# Side-chain changes in a helical minibinder against an archaeal multi-ubiquitin domain protein

The target is an archaeal multi-ubiquitin domain-containing protein, or possibly one domain of it.

Target sequence: MQIENEQCTRHFNIFVNARRHSWEDKTINYSQVVDLAFPPPHGPNEVFTVQYSRGPKENREGTLVEGQEVEIKSGMVFDVTRTDKS

Starting binder, 93 residues: QSVIELIKEIIEIIKEAIALLKELGEEGDDDDEFKILAEMLRNLYRDFVREVERFKGGRYDPAEMLETLENYRDRAENIKAMLEARRRRRRRQ

The site lies mainly on the target's strands and adjoining loops. Target F15, A18 and V77 offer nonpolar surface, while S53, R54, D79 and R82 offer polar or charged groups. The binder presents helices 2 and 3 to this face. All structures and outcomes described here are model predictions, not measurements.

Each variant is built on, and compared with, the working design, the highest-ranked so far. Changed residues always belong to the binder.

1. K8->R + E39->T greatly improves predicted binding, and this variant becomes the working design. Position 8, in helix 1, makes no lasting target contact either way. In helix 2, T39 lies against target R54 in place of the glutamate's salt bridge. The binder shifts, forming hydrogen bonds from its N43 to target S53 and D79, and from its E64 to the target's D84 backbone, while its E33 loses a salt bridge to target R20. The shorter threonine may permit this new seating.

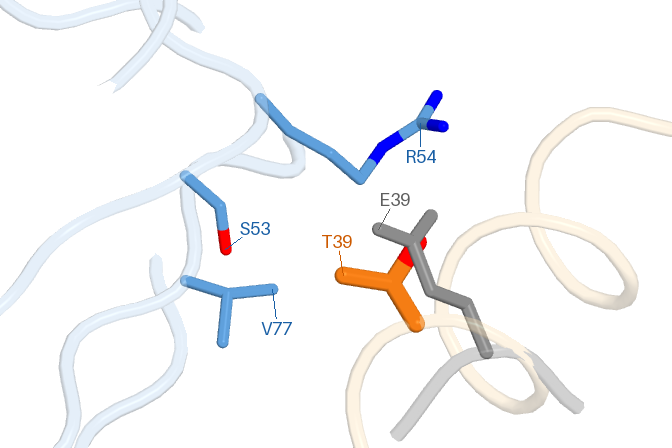
E39->T near target S53, R54 and V77, with the old side chain gray, the new one orange and target residues blue. Throughout, dashed lines are the polar contacts of just the one model drawn; the discussion ignores those that don't recur across predictions.

2. With M40->Y + N71->P, the binder is far less likely to bind, by the model, and has no reliable placement. M40 had rested on target F15, A18 and V77, and N71 on target F38. Tyrosine may crowd the nonpolar patch, and proline may distort helix 3.

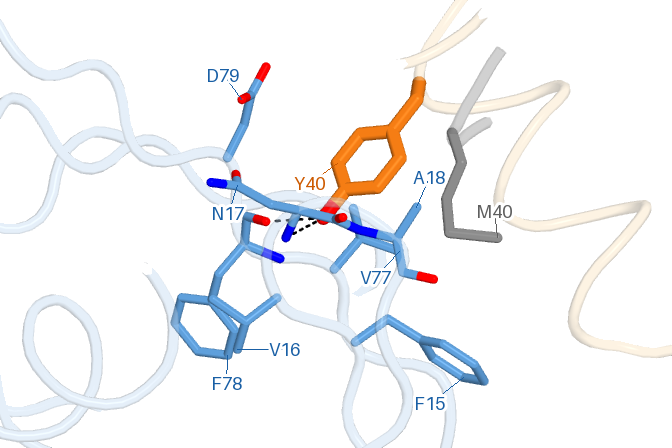
M40->Y near target F15, A18 and V77.

3. K35->P + N43->S + D47->R ranks much lower. R47 replaces a likely repulsion from target D79 with a salt bridge and also hydrogen-bonds to target Q51. However, the shorter S43 reaches D79 without reaching target S53, and proline, which only grazes target R54, may strain helix 2.

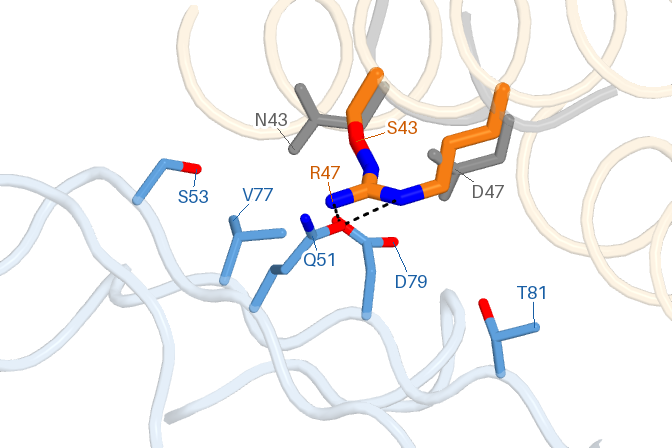
D47->R + N43->S near target Q51, S53 and D79.

4. T39->V + R46->P reduces predicted binding. Valine sits against target R54 as threonine did, but P46 gives up a faint contact with target Q51, and binder E64 loses its backbone hydrogen bond. Proline within helix 2, where it cannot donate a helical hydrogen bond, is a plausible cause.

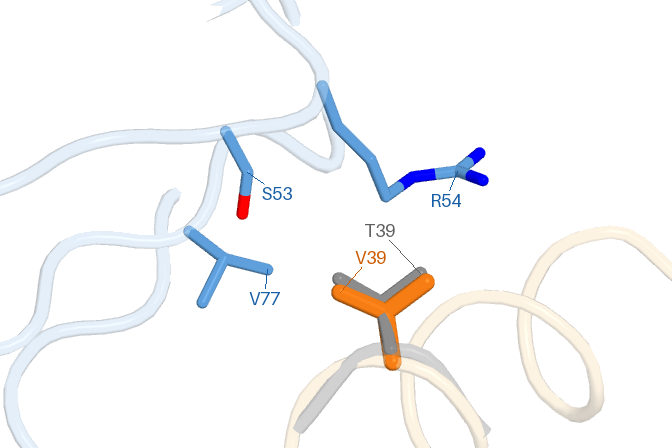
T39->V near target S53, R54 and V77.

5. L20->I + R75->Q is predicted to destabilize the complex strongly. Position 20, in helix 1, stays clear of the target. In helix 3, neutral Q75 touches target N17 and A18 but cannot keep arginine's salt bridge to target D79. That loss may matter, although isoleucine could also disturb the binder's fold.

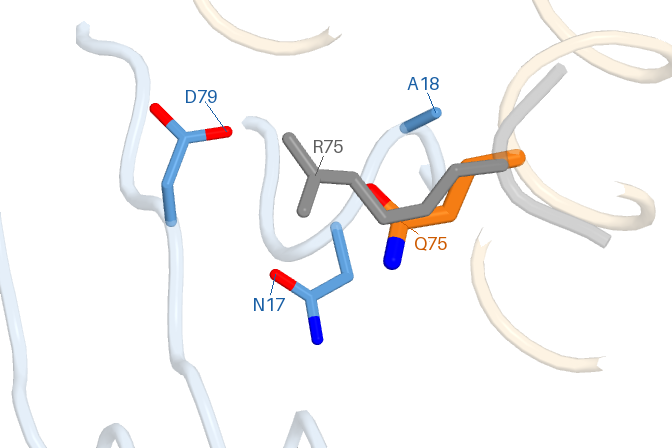
R75->Q near target N17, A18 and D79.

6. M40->F + N71->Y ranks far lower, and the model cannot place the binder with confidence. Rigid rings replace the flexible methionine over target F15, A18 and V77 and the small asparagine beside target F38. Either may be too bulky.

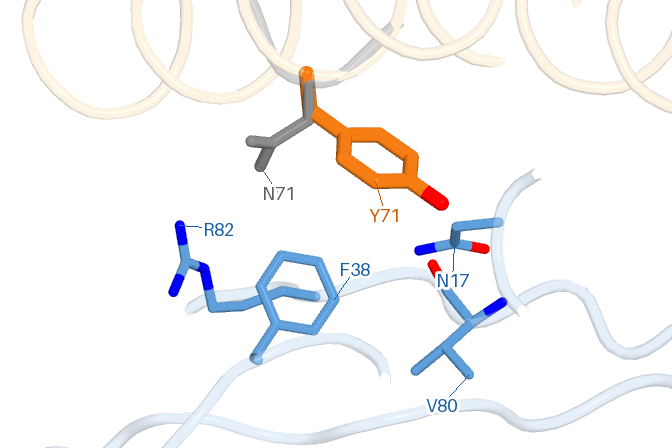
N71->Y, overlaid on the earlier design's pose, near target N17, F38 and R82.

7. Predicted binding improves with N71->E + M82->Y, and both changes enter the working design. Position 71 trades contact with target F38 for a salt bridge to target R82. Y82 only brushes target F15, A18, R19 and R20, whereas methionine sat firmly on F15 and A18. The new charge pair is the more evident explanation, though binder N43 and R75 also gain packing.

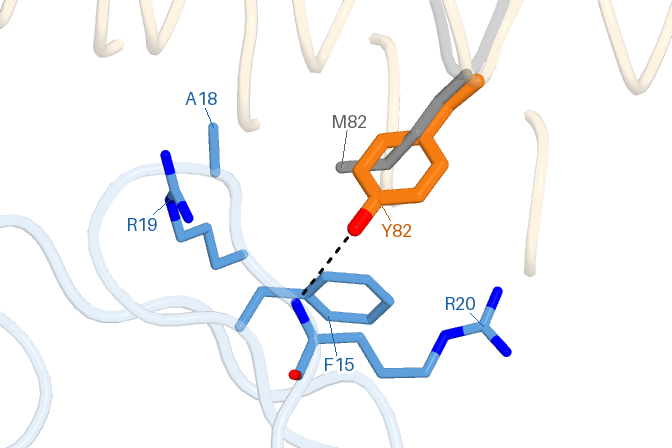
M82->Y near target F15, A18, R19 and R20.

8. D32->Y + M40->V + E67->D leaves the binder much less likely to bind, by the model, with no dependable pose. D32 had been only marginally in contact with target R54. Valine may underfill methionine's patch, and aspartate may be too short to preserve the salt bridge from E67 to target R82.

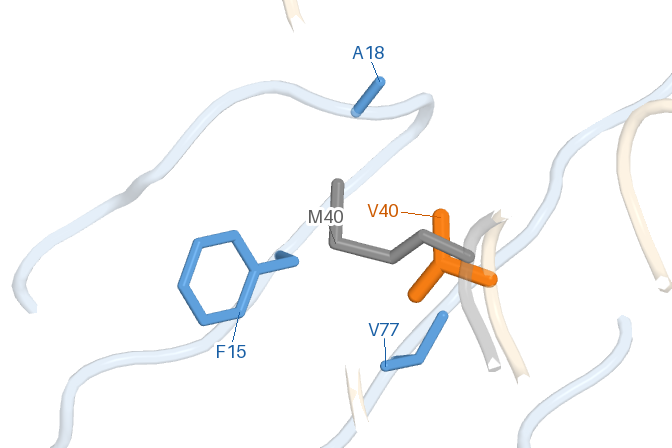
M40->V, overlaid on the earlier design's pose, near target F15, A18 and V77.

9. I36->T + R75->Q sharply reduces predicted binding and leaves the placement uncertain. I36, in helix 2, had nestled against target F15, R54 and G75, and binder R75 against target N17 and A18. Both replacements are smaller. Suspicion falls partly on Q75, which this variant shares with variant 5.

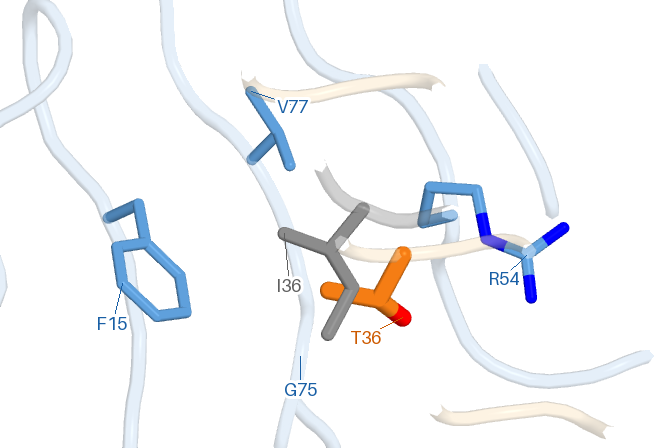
I36->T near target F15, R54, G75 and V77.

10. I36->D + M40->L ranks much lower and yields no trustworthy pose. Both original residues touched target F15. Aspartate would bring a charge against that ring, probably at a desolvation cost, while branched leucine may not reproduce methionine's fit.

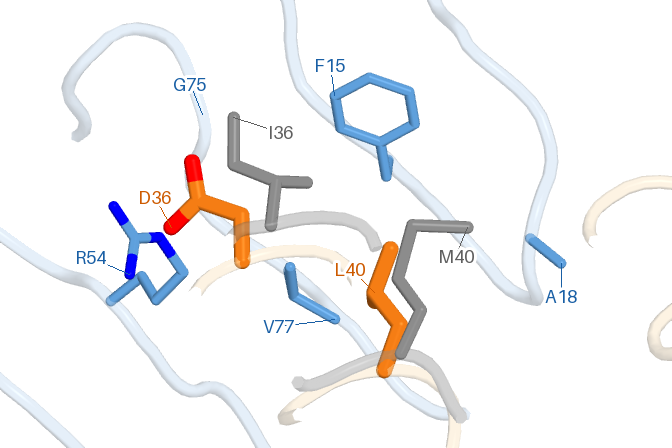
I36->D + M40->L, overlaid on the earlier design's pose, near target F15, A18, R54 and V77.

11. For I36->M + M40->Y, predicted binding is greatly reduced, again without a settled pose. Both side chains beside target F15 become longer, which suggests that this region has little spare room.

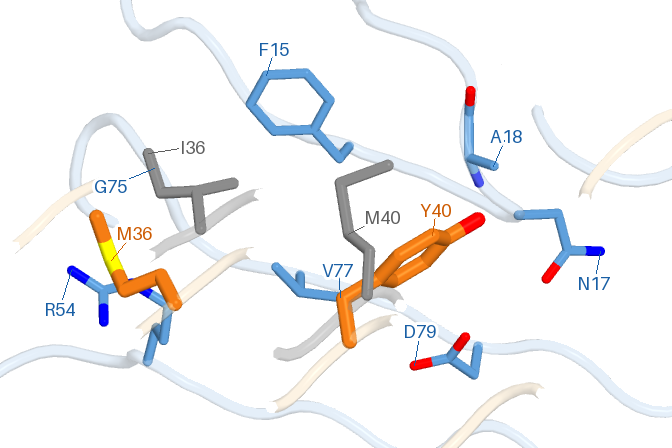
I36->M + M40->Y, overlaid on the earlier design's pose, near target F15, A18, R54 and V77.

12. K35->E + I36->T + N43->S is predicted to destabilize the complex markedly. E35, like lysine, only skims target R54. T36 retains contact with target F15 and G75 and adds hydrogen bonds to R54 and the G75 backbone. S43 loses the hydrogen bond to target S53 and the packing on target D79, a plausible liability shared in part with variant 3.

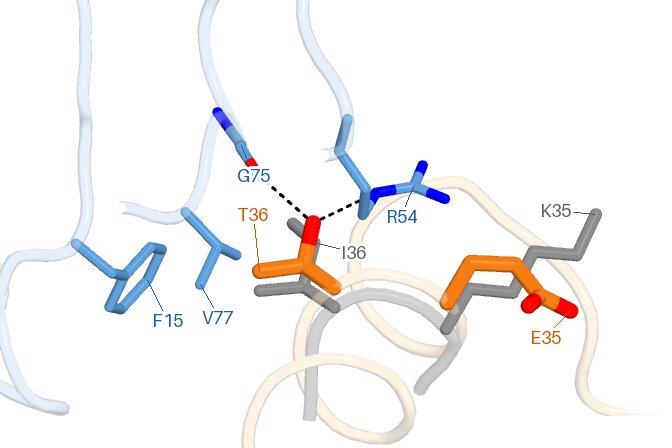
I36->T + K35->E near target F15, R54 and G75.

13. D32->N + K35->I + E64->D ranks far lower. Positions 32 and 35 remain at the fringe of target R54, and position 64 still holds a negative charge near target D84. These essentially unaltered contacts do not explain the drop.

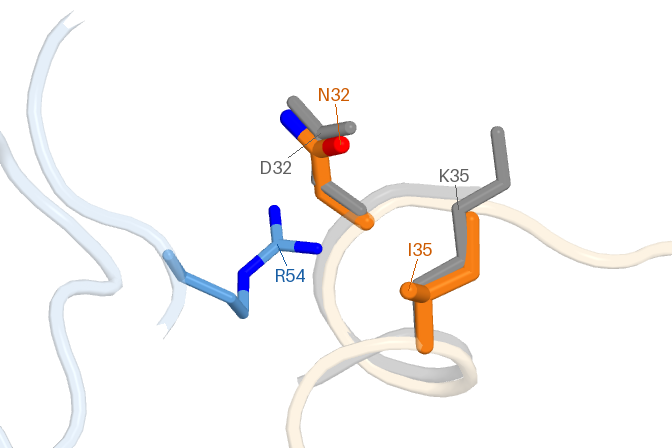
D32->N + K35->I near target R54.

14. The model finds N78->M + I79->W much less likely to bind and gives no firm placement. In helix 3, N78 had lightly touched target A18 and R19, and I79 had rested on A18. Larger side chains, especially tryptophan, may push the helix away from this loop.

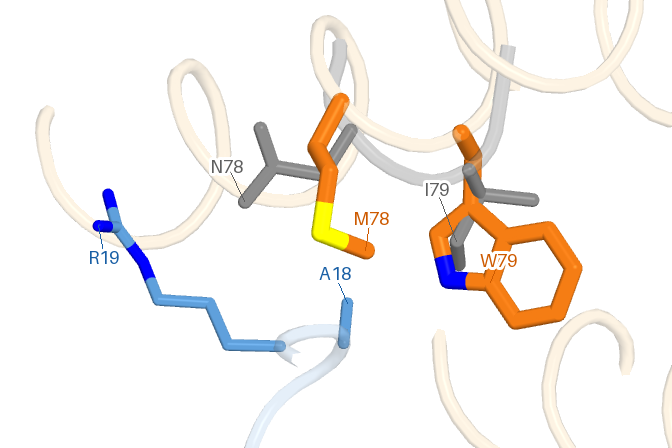
N78->M + I79->W, overlaid on the earlier design's pose, near target A18 and R19.

15. I36->T + D47->L + E67->R is predicted to stabilize the complex and becomes the working design. T36 makes the same contacts as in variant 12, pairing nonpolar packing with hydrogen bonds, and L47 removes a negative charge beside target D79. R67 lies along target R82, replacing a salt bridge with a like-charge approach, so it may simply be tolerated. Binder Y82 gains a hydrogen bond to the target's A18 backbone. No single change can be credited, but the poor ranks of variants 9 and 12 evidently do not rule out T36.

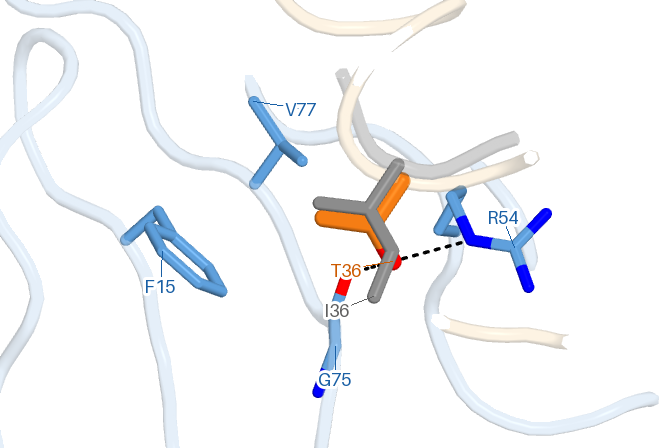
I36->T near target F15, R54, G75 and V77.

16. Predicted binding falls steeply with T39->N + M40->V. N39 gains a hydrogen bond to target S53 as binder N43 loses its own. V40 still meets target F15, A18 and V77, but binder R67 and N78 lose their packing on target R82 and A18. The shorter valine may alter how the helices sit.

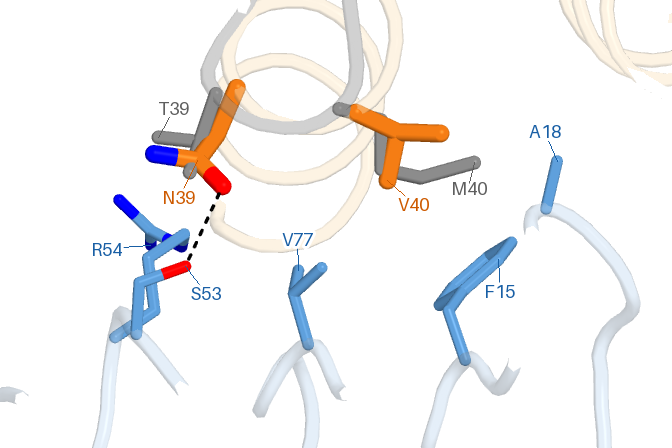
M40->V + T39->N near target F15, A18, S53, R54 and V77.

17. K35->R + M40->I + N43->S ranks much lower. R35 remains peripheral and I40 touches methionine's partners, but S43 holds neither target S53 nor D79. Binder D32 loses a salt bridge to target R54, and R67 and N78 again lose packing. Touching the same nonpolar residues appears insufficient to preserve the wider interface.

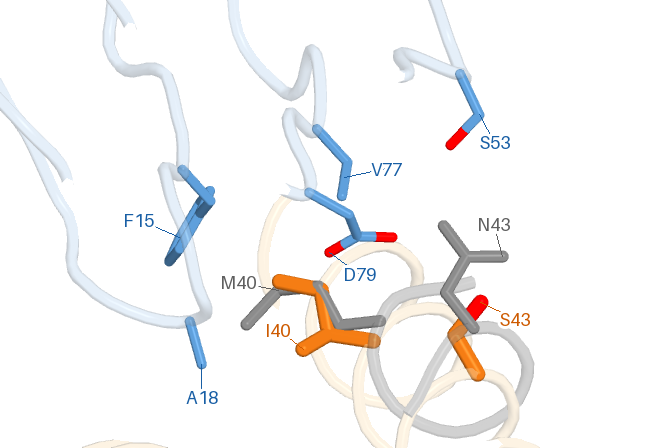
M40->I + N43->S near target F15, A18, S53, V77 and D79.

The best design is variant 15, which ranks far above the start and has a confidently predicted interface. It carries K8->R + I36->T + E39->T + D47->L + E67->R + N71->E + M82->Y.

Final sequence: QSVIELIREIIEIIKEAIALLKELGEEGDDDDEFKTLATMLRNLYRLFVREVERFKGGRYDPAEMLRTLEEYRDRAENIKAYLEARRRRRRRQ

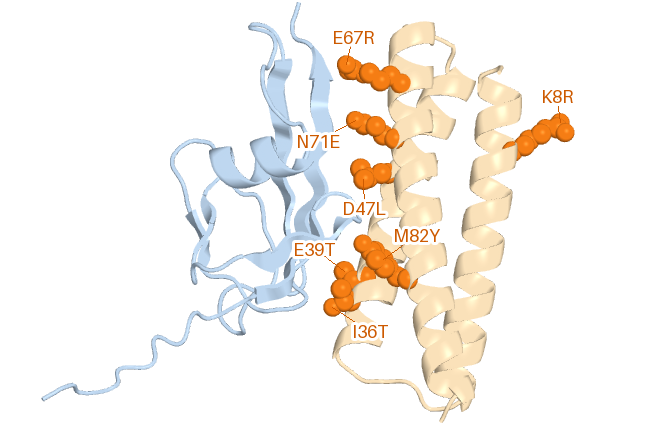
The final complex, with the target pale blue, the binder pale orange and side chains that differ from the start as orange spheres.

On helix 2, the predictions favor flexible, nonpolar M40 over target F15, A18 and V77, and N43 bridging target S53 and D79. Every variant replacing either ranks much lower, although none changes it alone. They also favor compact threonines at 36 and 39 beside target R54, which pairs with binder D32, and are consistent with an uncharged residue at 47.

On helix 3, they favor acidic E71 opposite target R82, long R75 against target N17 and A18, and modestly sized N78 and I79 at A18. Y82 adds packing on target F15 and hydrogen bonds to the target's backbone. The changes to avoid, by these predictions, are prolines within the interface helices, aromatic or branched replacements at 40, serine at 43, glutamine at 75 and extra bulk beside target A18.